Engineer: Which surface does this antibody Fv cover on its target, a plasmid stabilization system protein from Planctomycetota?

Target: MRYRVLLSDELLAGVERHLDYLEQQSGGPGVAARWWEKAVEQVLSLDQMPNRCPLAPENDFEELTIRMLIVDRCLFLFTVDEKESVVRVLKMRHGSQSPRPL

Starting design: VH: EVQLQQSGAELVRAGSSVKMSCKASGYHFTFSILNWVKQRPGQGLEWIGYIFPQRGSTKYNEKFKGKTTLTVDKSSSTAYMQLRSLTSEDSAVYFCARQVLKGEADYLEYWGQGTTLTVSS VL: DIQMTQTTSSLSASLGDRVTISCRASQDISGHLNWYQQKPDGTVSLLIYYTSKLASGVPSRFSGSGSGTDYSLTISNLEQEDIATYFCQQSRDDFFTFGGGTKLEIK

The predicted pose of the binder on its target:
């Protein structure tokens, strides 16, 4: 079963903030570019078997089933719409941050 | 196969501007930093700067700040370098090169064929 | 800024020879040193990255070594196709600097 992977505006903004952080911490774009490549590859892989990913702690706050994809220390939070065959990636957070209502 | 196809040779007058291109194929354009390198006739290689296509973020060798502007068009997988206020010192071959980061190693693995710029007075 | 020096600007050697090209950095670059080959037609390609790692498709007669500020490229068993100019380049601290180049000619 193949799904369409859709990215929210909030997710894209979070990714941009993380890329900016990586550039500032490393003093250049190399670390950010490598993370970006890995993140894109892993997020797009959700088009197949997205339910392989574990449930996210955010489920305690939501009526939807929220799963997480881990890329390095970042958690990409997503839902699977089986009716439409769509994966919606809603936001990301660093794994050290507390879960919050979406 | 990774390829960087650069635009053709330019003959321009001093005082004008030029914009040359570097079209990438064979990889996802936003995944790698692109560098630009200058080589005057009979001389060595000189680093100009780079651009990270995903963010449009740039870094320039101080020697080239004010002379050079690096941009990208993500939809066409093309990087551009504009040189302004041209003088004979700008006559050179200009290369674009794809940066690779592997572990701690940063290197320029894939190079374009170069664009020759000749500035006439 | 880190400056890279290749004191030998040109070198002549015979086919089959072993040649060493030196490169010195103005400060410690901790192995962040790459080597590039520029053929007479102007084509530039990577030979060695991170001091000693061979780039894909590069013959094993090329090797690199060094540490700190002092680095070298060795070409064993010189072949005609090795006629080129060789540049070292440092990649420490997100600022790239090339050496002046060493032109290799075969006698």
């Amino acid at each position: 079963m193949r799904y369409r992977v859709l990215l929210s505006d909030e997710l894209l903004a979070g990714v941009e903030r993380h890329l900016d952080y990586l550039e500032q911490q490393s003093g250049g774009p190399g670390v950010a570019a490598r993370w970006w490549e890995k993140a894109v590859e892993q997020v797009l892989s959700l088009d197949q078997m997205p339910n392989r990913c574990p449930l996210a702690p955010e489920n305690d706050f939501e009526e939807l089933t929220i799963r997480m994809l881990i890329v390095d220390r970042c958690l990409f939070l997503f839902t699977v719409d089986e009716k439409e065959s769509v994966v919606r990636v809603l936001k990301m957070r660093h794994g050290s941050q507390s879960p919050r209502p979406l | 196969e990774v390829q960087l196809q650069q635009s053709g040779a330019e003959l321009v007058r001093a005082g004008s501007s030029v914009k040359m291109s570097c079209k990438a194929s064979g990889y996802h354009f936003t995944f790698s930093i692109l560098n630009w390198v200058k080589q005057r006739p009979g001389q060595g290689l000189e680093w100009i700067g780079y651009i990270f296509p995903q963010r449009g973020s740039t870094k320039y060798n101080e020697k080239f700040k004010g002379k050079t502007t690096l941009t990208v068009d993500k939809s066409s997988s093309t990087a551009y370098m504009q040189l302004r206020s041209l003088t004979s010192e700008d006559s050179a071959v200009y290369f674009c090169a794809r940066q690779v980061l592997k572990g701690e190693a940063d290197y320029l693995e894939y190079w374009g064929q170069g664009t020759t710029l000749t500035v006439s007075s | 800024d880190i400056q890279m020096t290749q004191t030998t600007s040109s070198l002549s050697a015979s086919l089959g020879d072993r040649v060493t090209i030196s490169c010195r950095a103005s400060q410690d670059i901790s192995g962040h040193l790459n080597w590039y080959q520029q053929k007479p037609d102007g084509t530039v390609s990577l030979l060695i990255y991170y001091t000693s790692k061979l780039a894909s498709g590069v013959p094993s007669r090329f090797s690199g070594s060094g540490s700190g500020t002092d680095y070298s490229l060795t070409i064993s068993n010189l072949e005609q196709e090795d006629i080129a100019t060789y540049f070292c380049q440092q990649s420490r601290d997100d600022f790239f600097t090339f050496g002046g180049g060493t032109k290799l000619e075969i006698k």

Analyst: A largely helical face, with acidic Glu16, Asp20 and Glu23 beside a hydrophobic stretch around Pro29, Ala33 and Trp36. Numbering is sequential along each chain, and residues labelled heavy-chain or light-chain are the antibody's; the others are the target's. Every structure and effect on binding here is computed, not measured.

Engineer: Would heavy-chain T30I, F31I and S57T hurt the starting design's grip?

Analyst: Yes, predicted binding weakens greatly. Originally, heavy-chain Thr30 and Ser57 hydrogen-bond to Trp36 and Glu23, while heavy-chain Phe31 covers Trp36, Glu37 and Val40. Isoleucine offers neither hydroxyl nor ring, but the variant has no reliable pose to show which matters.

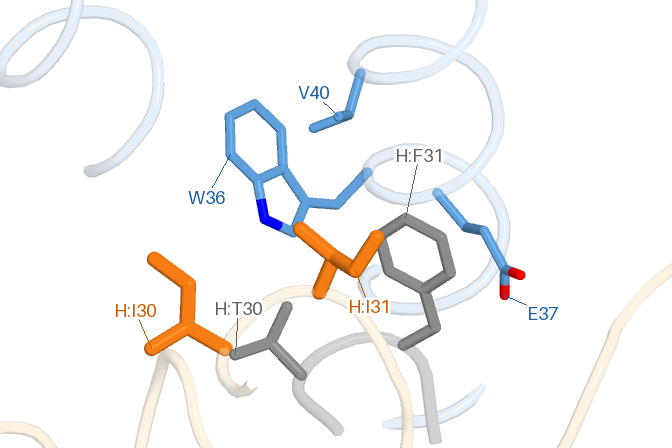
Heavy-chain F31I and T30I near Trp36, Glu37 and Val40, with old side chains gray, new ones orange and target residues blue. In every panel, a dashed line is a polar contact in that particular model; a bond that most other predictions lack is treated as absent in the text.

Engineer: Heavy-chain T30R, R55Q and G103D: help, hindrance or neither?

Analyst: A predicted hindrance. Heavy-chain Arg55 forms salt bridges with Glu16, Asp20 and Glu23; neutral glutamine substitutes a hydrogen bond to Asp20, probably a poor trade. The pose shifts, and the other mutated positions lose hydrogen bonds to Trp36 and Arg34.

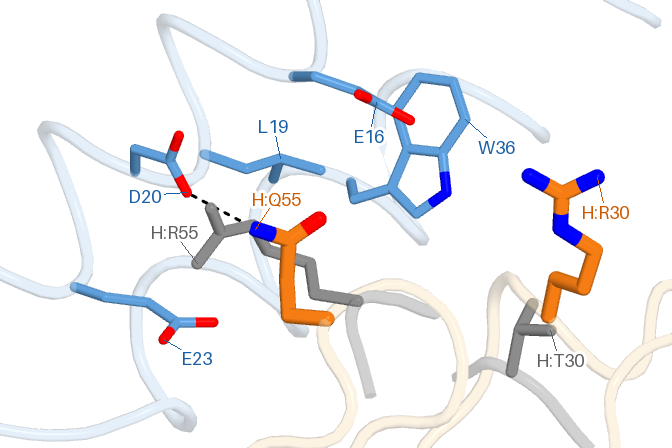
Heavy-chain R55Q and T30R with Glu16, Asp20, Glu23 and Trp36.

Engineer: How does binding shift with heavy-chain H28I and S32N?

Analyst: Downward, in the prediction. Heavy-chain Asn32 gains a hydrogen bond to Glu37, while heavy-chain Ile28 makes no lasting contact. The pose moves and heavy-chain Thr30 loses its bond to Trp36, perhaps offsetting the gain.

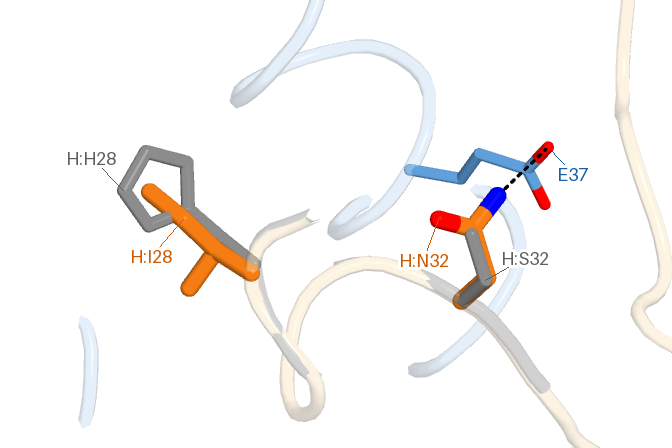
Heavy-chain S32N and H28I with Glu37, the old binder overlaid on the new pose.

Engineer: If the design acquires heavy-chain F52R and Q54V with light-chain D94L, where does binding go?

Analyst: Far downward, the prediction says, with no dependable pose. Heavy-chain Phe52 normally rests against Pro29, Ala32, Ala33 and Trp36, a nonpolar patch probably unsuited to arginine. The other mutations alter contacts with Trp36, Gly27 and Gly28.

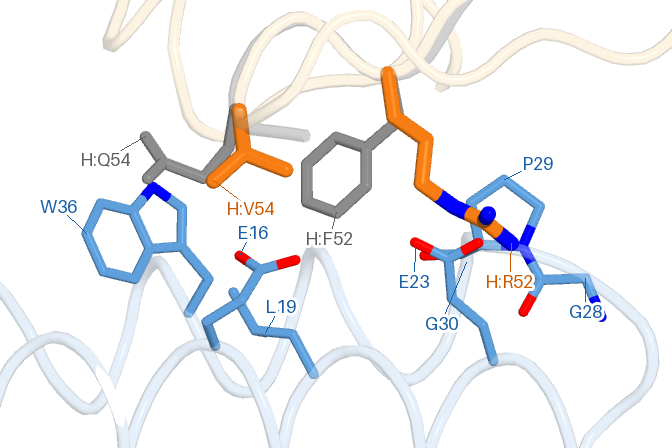
Heavy-chain F52R and Q54V near Pro29 and Trp36, overlaid on the earlier pose.

Engineer: Evaluate heavy-chain F31S, Q54K and T58A: better, worse or equivalent?

Analyst: Better, as modelled, so this becomes the working design. Heavy-chain Lys54 keeps glutamine's Trp36 contact, reaches Leu19 and forms a salt bridge with Glu16. Its long, positively tipped side chain suits this hydrophobic and acidic boundary, plausibly explaining the gain. In the shifted pose, heavy-chain Ser31 retains only Val40 and heavy-chain Ala58 grazes Pro29.

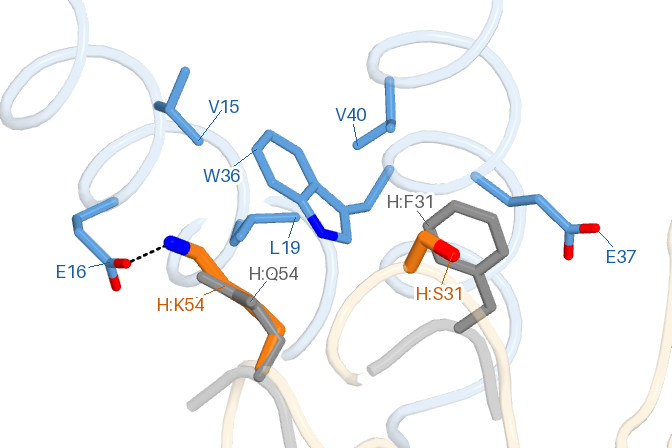
Heavy-chain F31S and Q54K with Glu16, Leu19, Trp36 and Val40.

Engineer: Does the variant with heavy-chain S31L, S57F and V100N outperform the working design?

Analyst: No, it is predicted to underperform badly, without a credible pose. Heavy-chain Ser57 bonds to Glu23 beside Pro29; phenylalanine lacks its hydroxyl and may crowd the site. The other mutations, near Val40 and Glu37, could also contribute.

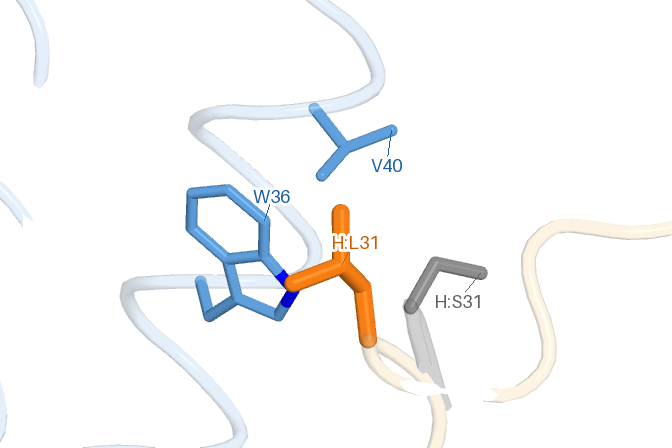
Heavy-chain S31L near Trp36 and Val40, overlaid on the earlier pose.

Engineer: Would heavy-chain S31T, F52L and Q99L hurt the grip?

Analyst: Yes, predicted binding falls steeply, and the pose is uncertain. Heavy-chain Phe52 now spans Leu19 as well as its original patch, and leucine probably covers less. The other mutations affect sparser contacts with Val40, Arg34 and Glu37.

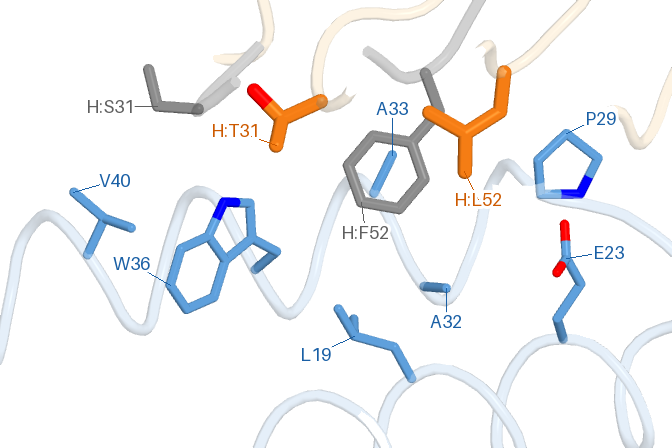
Heavy-chain F52L and S31T with Leu19, Pro29, Trp36 and Val40.

Engineer: Your verdict on heavy-chain Y50K, R55D and S57M?

Analyst: A large predicted hindrance. The pose changes, and these positions lose their hold on Pro29, Gly30 and the acidic cluster. Aspartate probably repels the carboxylates that arginine attracts.

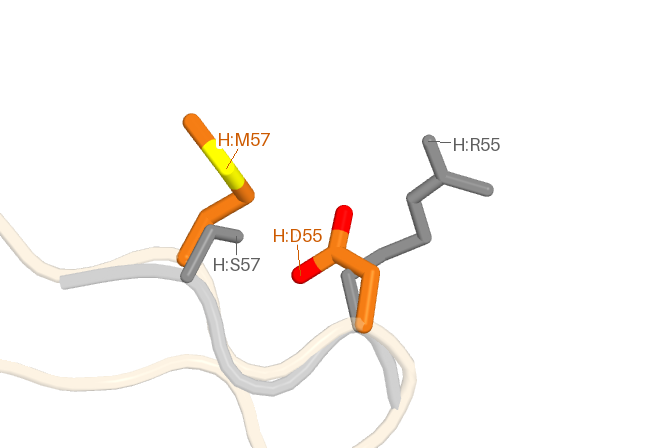
Heavy-chain R55D and S57M, the old binder overlaid on the new pose, with no target residue near enough to draw.

Engineer: How does binding shift with heavy-chain I33L and L101H?

Analyst: Upward, by prediction, and both mutations join the working design. Leucine touches Ala33 just as isoleucine does. Heavy-chain His101 keeps the Arg34 contact and backbone hydrogen bond to Glu37, but gives up packing against Glu37 and Lys38. These contacts don't explain the gain.

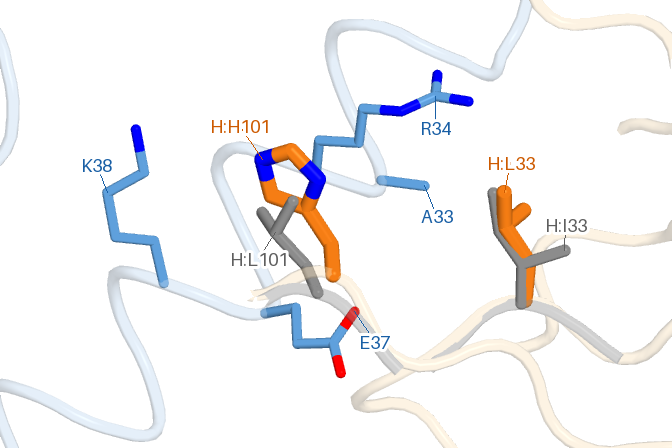
Heavy-chain L101H and I33L with Ala33, Arg34, Glu37 and Lys38.

Engineer: Suppose it acquires heavy-chain S32N with light-chain G31K and F96Y. Which way does binding move?

Analyst: Upward, as computed, and all three carry forward. Heavy-chain Asn32 hydrogen-bonds to Glu37, which serine only brushes, and light-chain Tyr96's added hydroxyl bonds to Arg34. Light-chain Lys31 makes no stable contact. S32N's earlier setback may therefore reflect its companion mutation or the surrounding design.

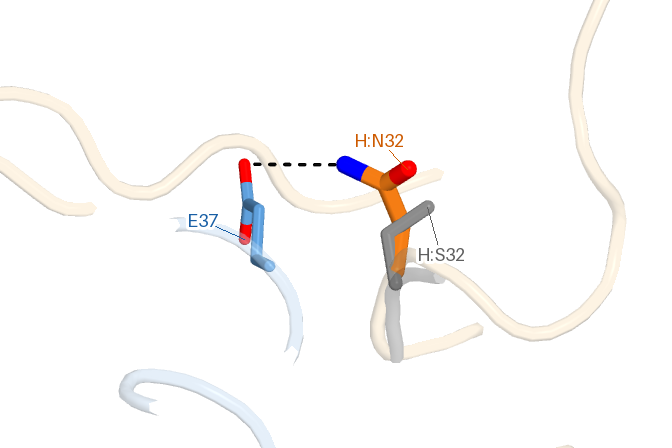
Heavy-chain S32N with Glu37.

Engineer: Evaluate heavy-chain T30S, S57L and D106N.

Analyst: A worse binder, as modelled. Heavy-chain Asp106 forms a salt bridge with Arg34, which neutral asparagine loses. Heavy-chain Leu57 touches Glu23 but cannot supply serine's hydrogen bond. Both losses seem likelier causes than T30S, which preserves a backbone bond to Trp36.

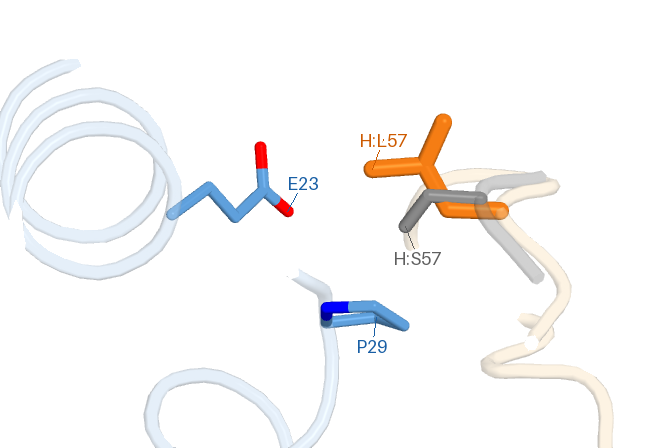
Heavy-chain S57L with Glu23 and Pro29.

Engineer: Do heavy-chain S31F and Y50Q with light-chain D94Q outperform the working design?

Analyst: No, they fall far short in the prediction. Light-chain Asp94 now has a salt bridge with Arg34, which glutamine forfeits. Heavy-chain Gln50 only skims Pro29 and Gly30, where tyrosine's ring packs. Restoring heavy-chain Phe31 reaches nothing beyond Val40.

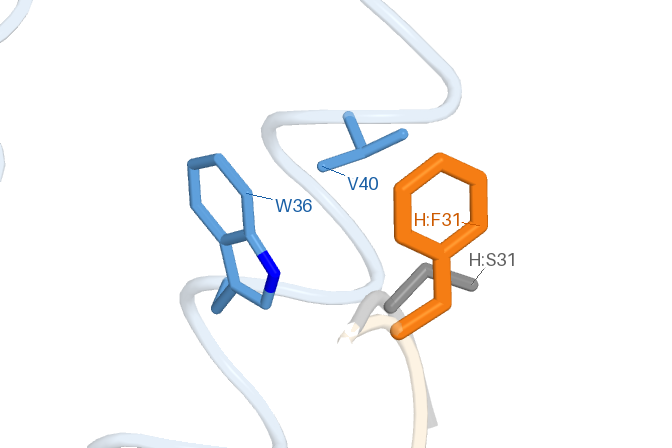
Heavy-chain S31F with Trp36 and Val40.

Engineer: Would heavy-chain N32S, Q99E and H101L hurt the grip?

Analyst: Yes, binding is expected to weaken. Heavy-chain Glu99 gains a salt bridge with Arg34 and heavy-chain Leu101 regains Lys38, but heavy-chain Ser32 loses the hydrogen bond to Glu37. The extra charge pair apparently cannot offset the two reversions.

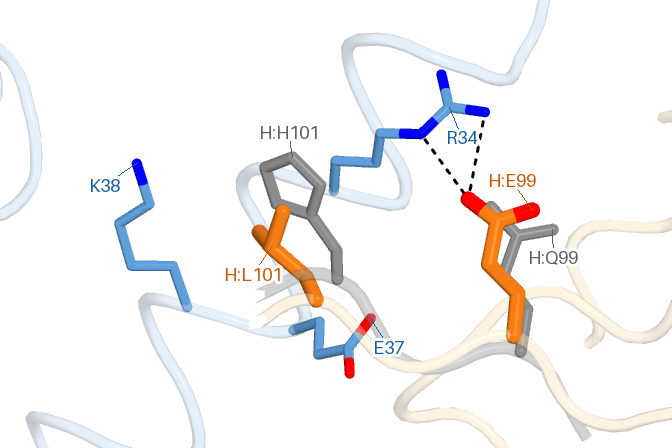
Heavy-chain H101L and Q99E with Arg34, Glu37 and Lys38.

Engineer: Heavy-chain R55G, Q99K and D106E: help or hindrance?

Analyst: A major predicted hindrance. Glycine abandons Leu19 and the acidic cluster, probably the main cost. Heavy-chain Lys99 hardly reaches Glu37, and although heavy-chain Glu106 keeps a salt bridge with Arg34, light-chain Asp94 loses its own.

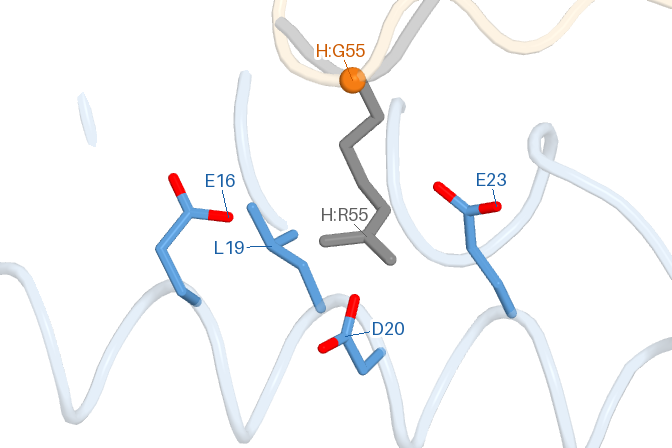
Heavy-chain R55G with Glu16, Leu19, Asp20 and Glu23.

Engineer: How does binding shift with heavy-chain L33I and F52M plus light-chain Y96F?

Analyst: Downward, as computed. Methionine covers much of the phenylalanine's patch but misses Pro29, and removing the light-chain hydroxyl removes its bond to Arg34. Either could matter; the Ala33 contact persists with isoleucine.

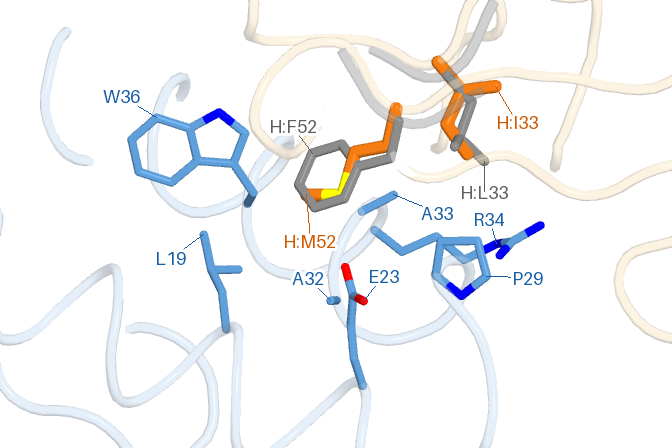
Heavy-chain F52M and L33I with Leu19, Pro29, Ala33 and Trp36.

Engineer: With heavy-chain L33E, F52L and V100R, where would binding go?

Analyst: Sharply downward, by prediction, with no trustworthy pose. Glutamate replaces a nonpolar contact with Ala33 just as the neighboring aromatic ring disappears, plausibly spoiling the hydrophobic center. The effect of V100R, near Glu37, is unclear.

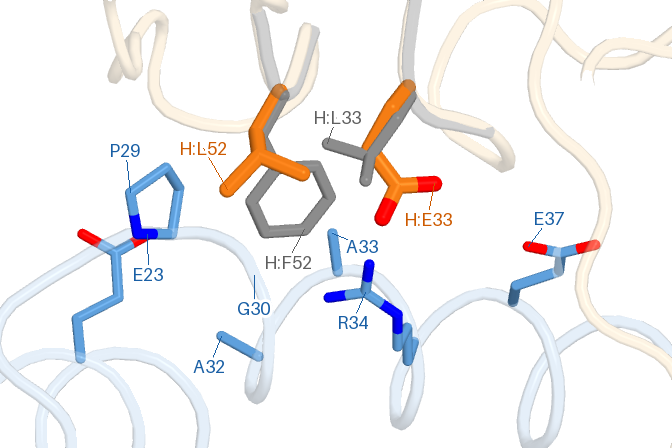
Heavy-chain F52L and L33E near Pro29, Ala32 and Ala33, overlaid on the earlier pose.

Engineer: Evaluate heavy-chain N32S and R55T with light-chain D94S.

Analyst: Much worse, as modelled. Heavy-chain Thr55 touches Leu19 and hydrogen-bonds to Glu23, but has no charge for salt bridges. The serines lose the Glu37 hydrogen bond and an Arg34 salt bridge. A new bridge from heavy-chain Arg98 to Glu37 seemingly cannot compensate.

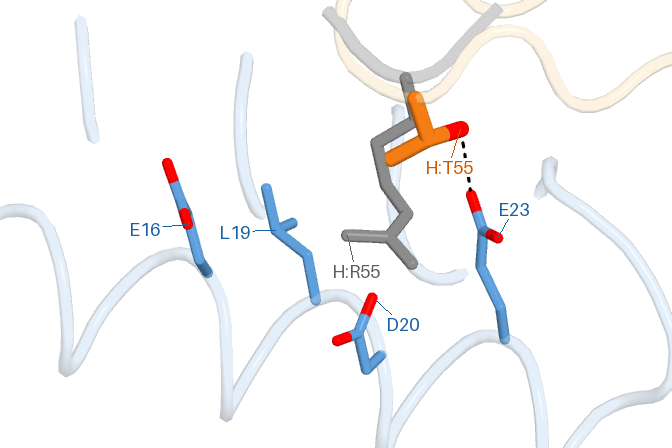
Heavy-chain R55T with Glu16, Leu19, Asp20 and Glu23.

Engineer: Do heavy-chain Y50Q, F52L and A58R outperform the working design?

Analyst: No, they are predicted to underperform. Heavy-chain Leu52 holds only Ala32 and Ala33, heavy-chain Gln50 loses Gly30, and heavy-chain Arg58 just grazes Pro29. Light-chain Tyr96 also loses Arg34. Broad rings appear to cover this surface better.

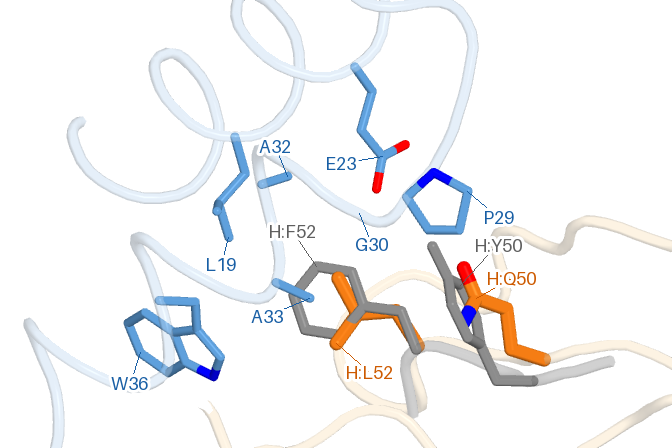
Heavy-chain F52L and Y50Q with Leu19, Pro29, Gly30 and Trp36.

Engineer: Which design comes out best?

Analyst: The one combining heavy-chain F31S, S32N, I33L, Q54K, T58A and L101H with light-chain G31K and F96Y. It has a confidently modelled interface and is predicted to bind far better than the start.

Final design: VH: EVQLQQSGAELVRAGSSVKMSCKASGYHFTSNLLNWVKQRPGQGLEWIGYIFPKRGSAKYNEKFKGKTTLTVDKSSSTAYMQLRSLTSEDSAVYFCARQVHKGEADYLEYWGQGTTLTVSS VL: DIQMTQTTSSLSASLGDRVTISCRASQDISKHLNWYQQKPDGTVSLLIYYTSKLASGVPSRFSGSGSGTDYSLTISNLEQEDIATYFCQQSRDDFYTFGGGTKLEIK

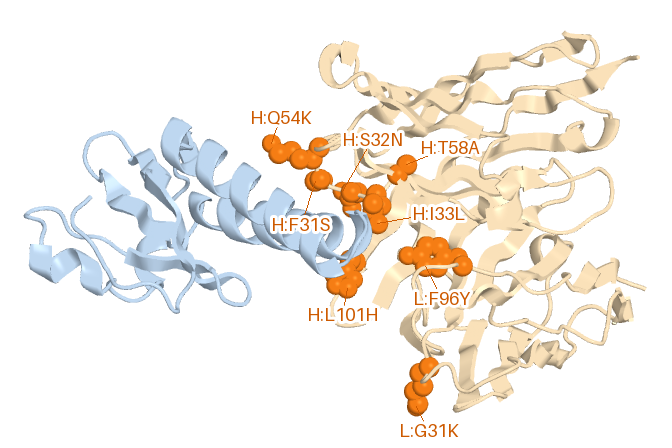
The final complex, target pale blue and binder pale orange, with side chains differing from the start as orange spheres.

Engineer: What does this target want from a binder?

Analyst: The predictions favor aromatic heavy-chain Tyr50 and Phe52 over the patch around Pro29, with nonpolar heavy-chain Leu33 against Ala33. The acidic cluster suits long, positive heavy-chain Lys54 and Arg55, plus small heavy-chain Ser57 bonding to Glu23. Arg34 suits negative heavy-chain Asp106 and light-chain Asp94, alongside light-chain Tyr96's hydroxyl. Glu37 suits hydrogen bonds from heavy-chain Asn32 and the backbone of heavy-chain His101.

Because the mutations come in groups, individual roles remain inferences. Still, the predictions argue against replacing the central rings, enlarging heavy-chain Ser57, putting charge on the hydrophobic patch, or removing the charges that face Arg34 and the acidic cluster.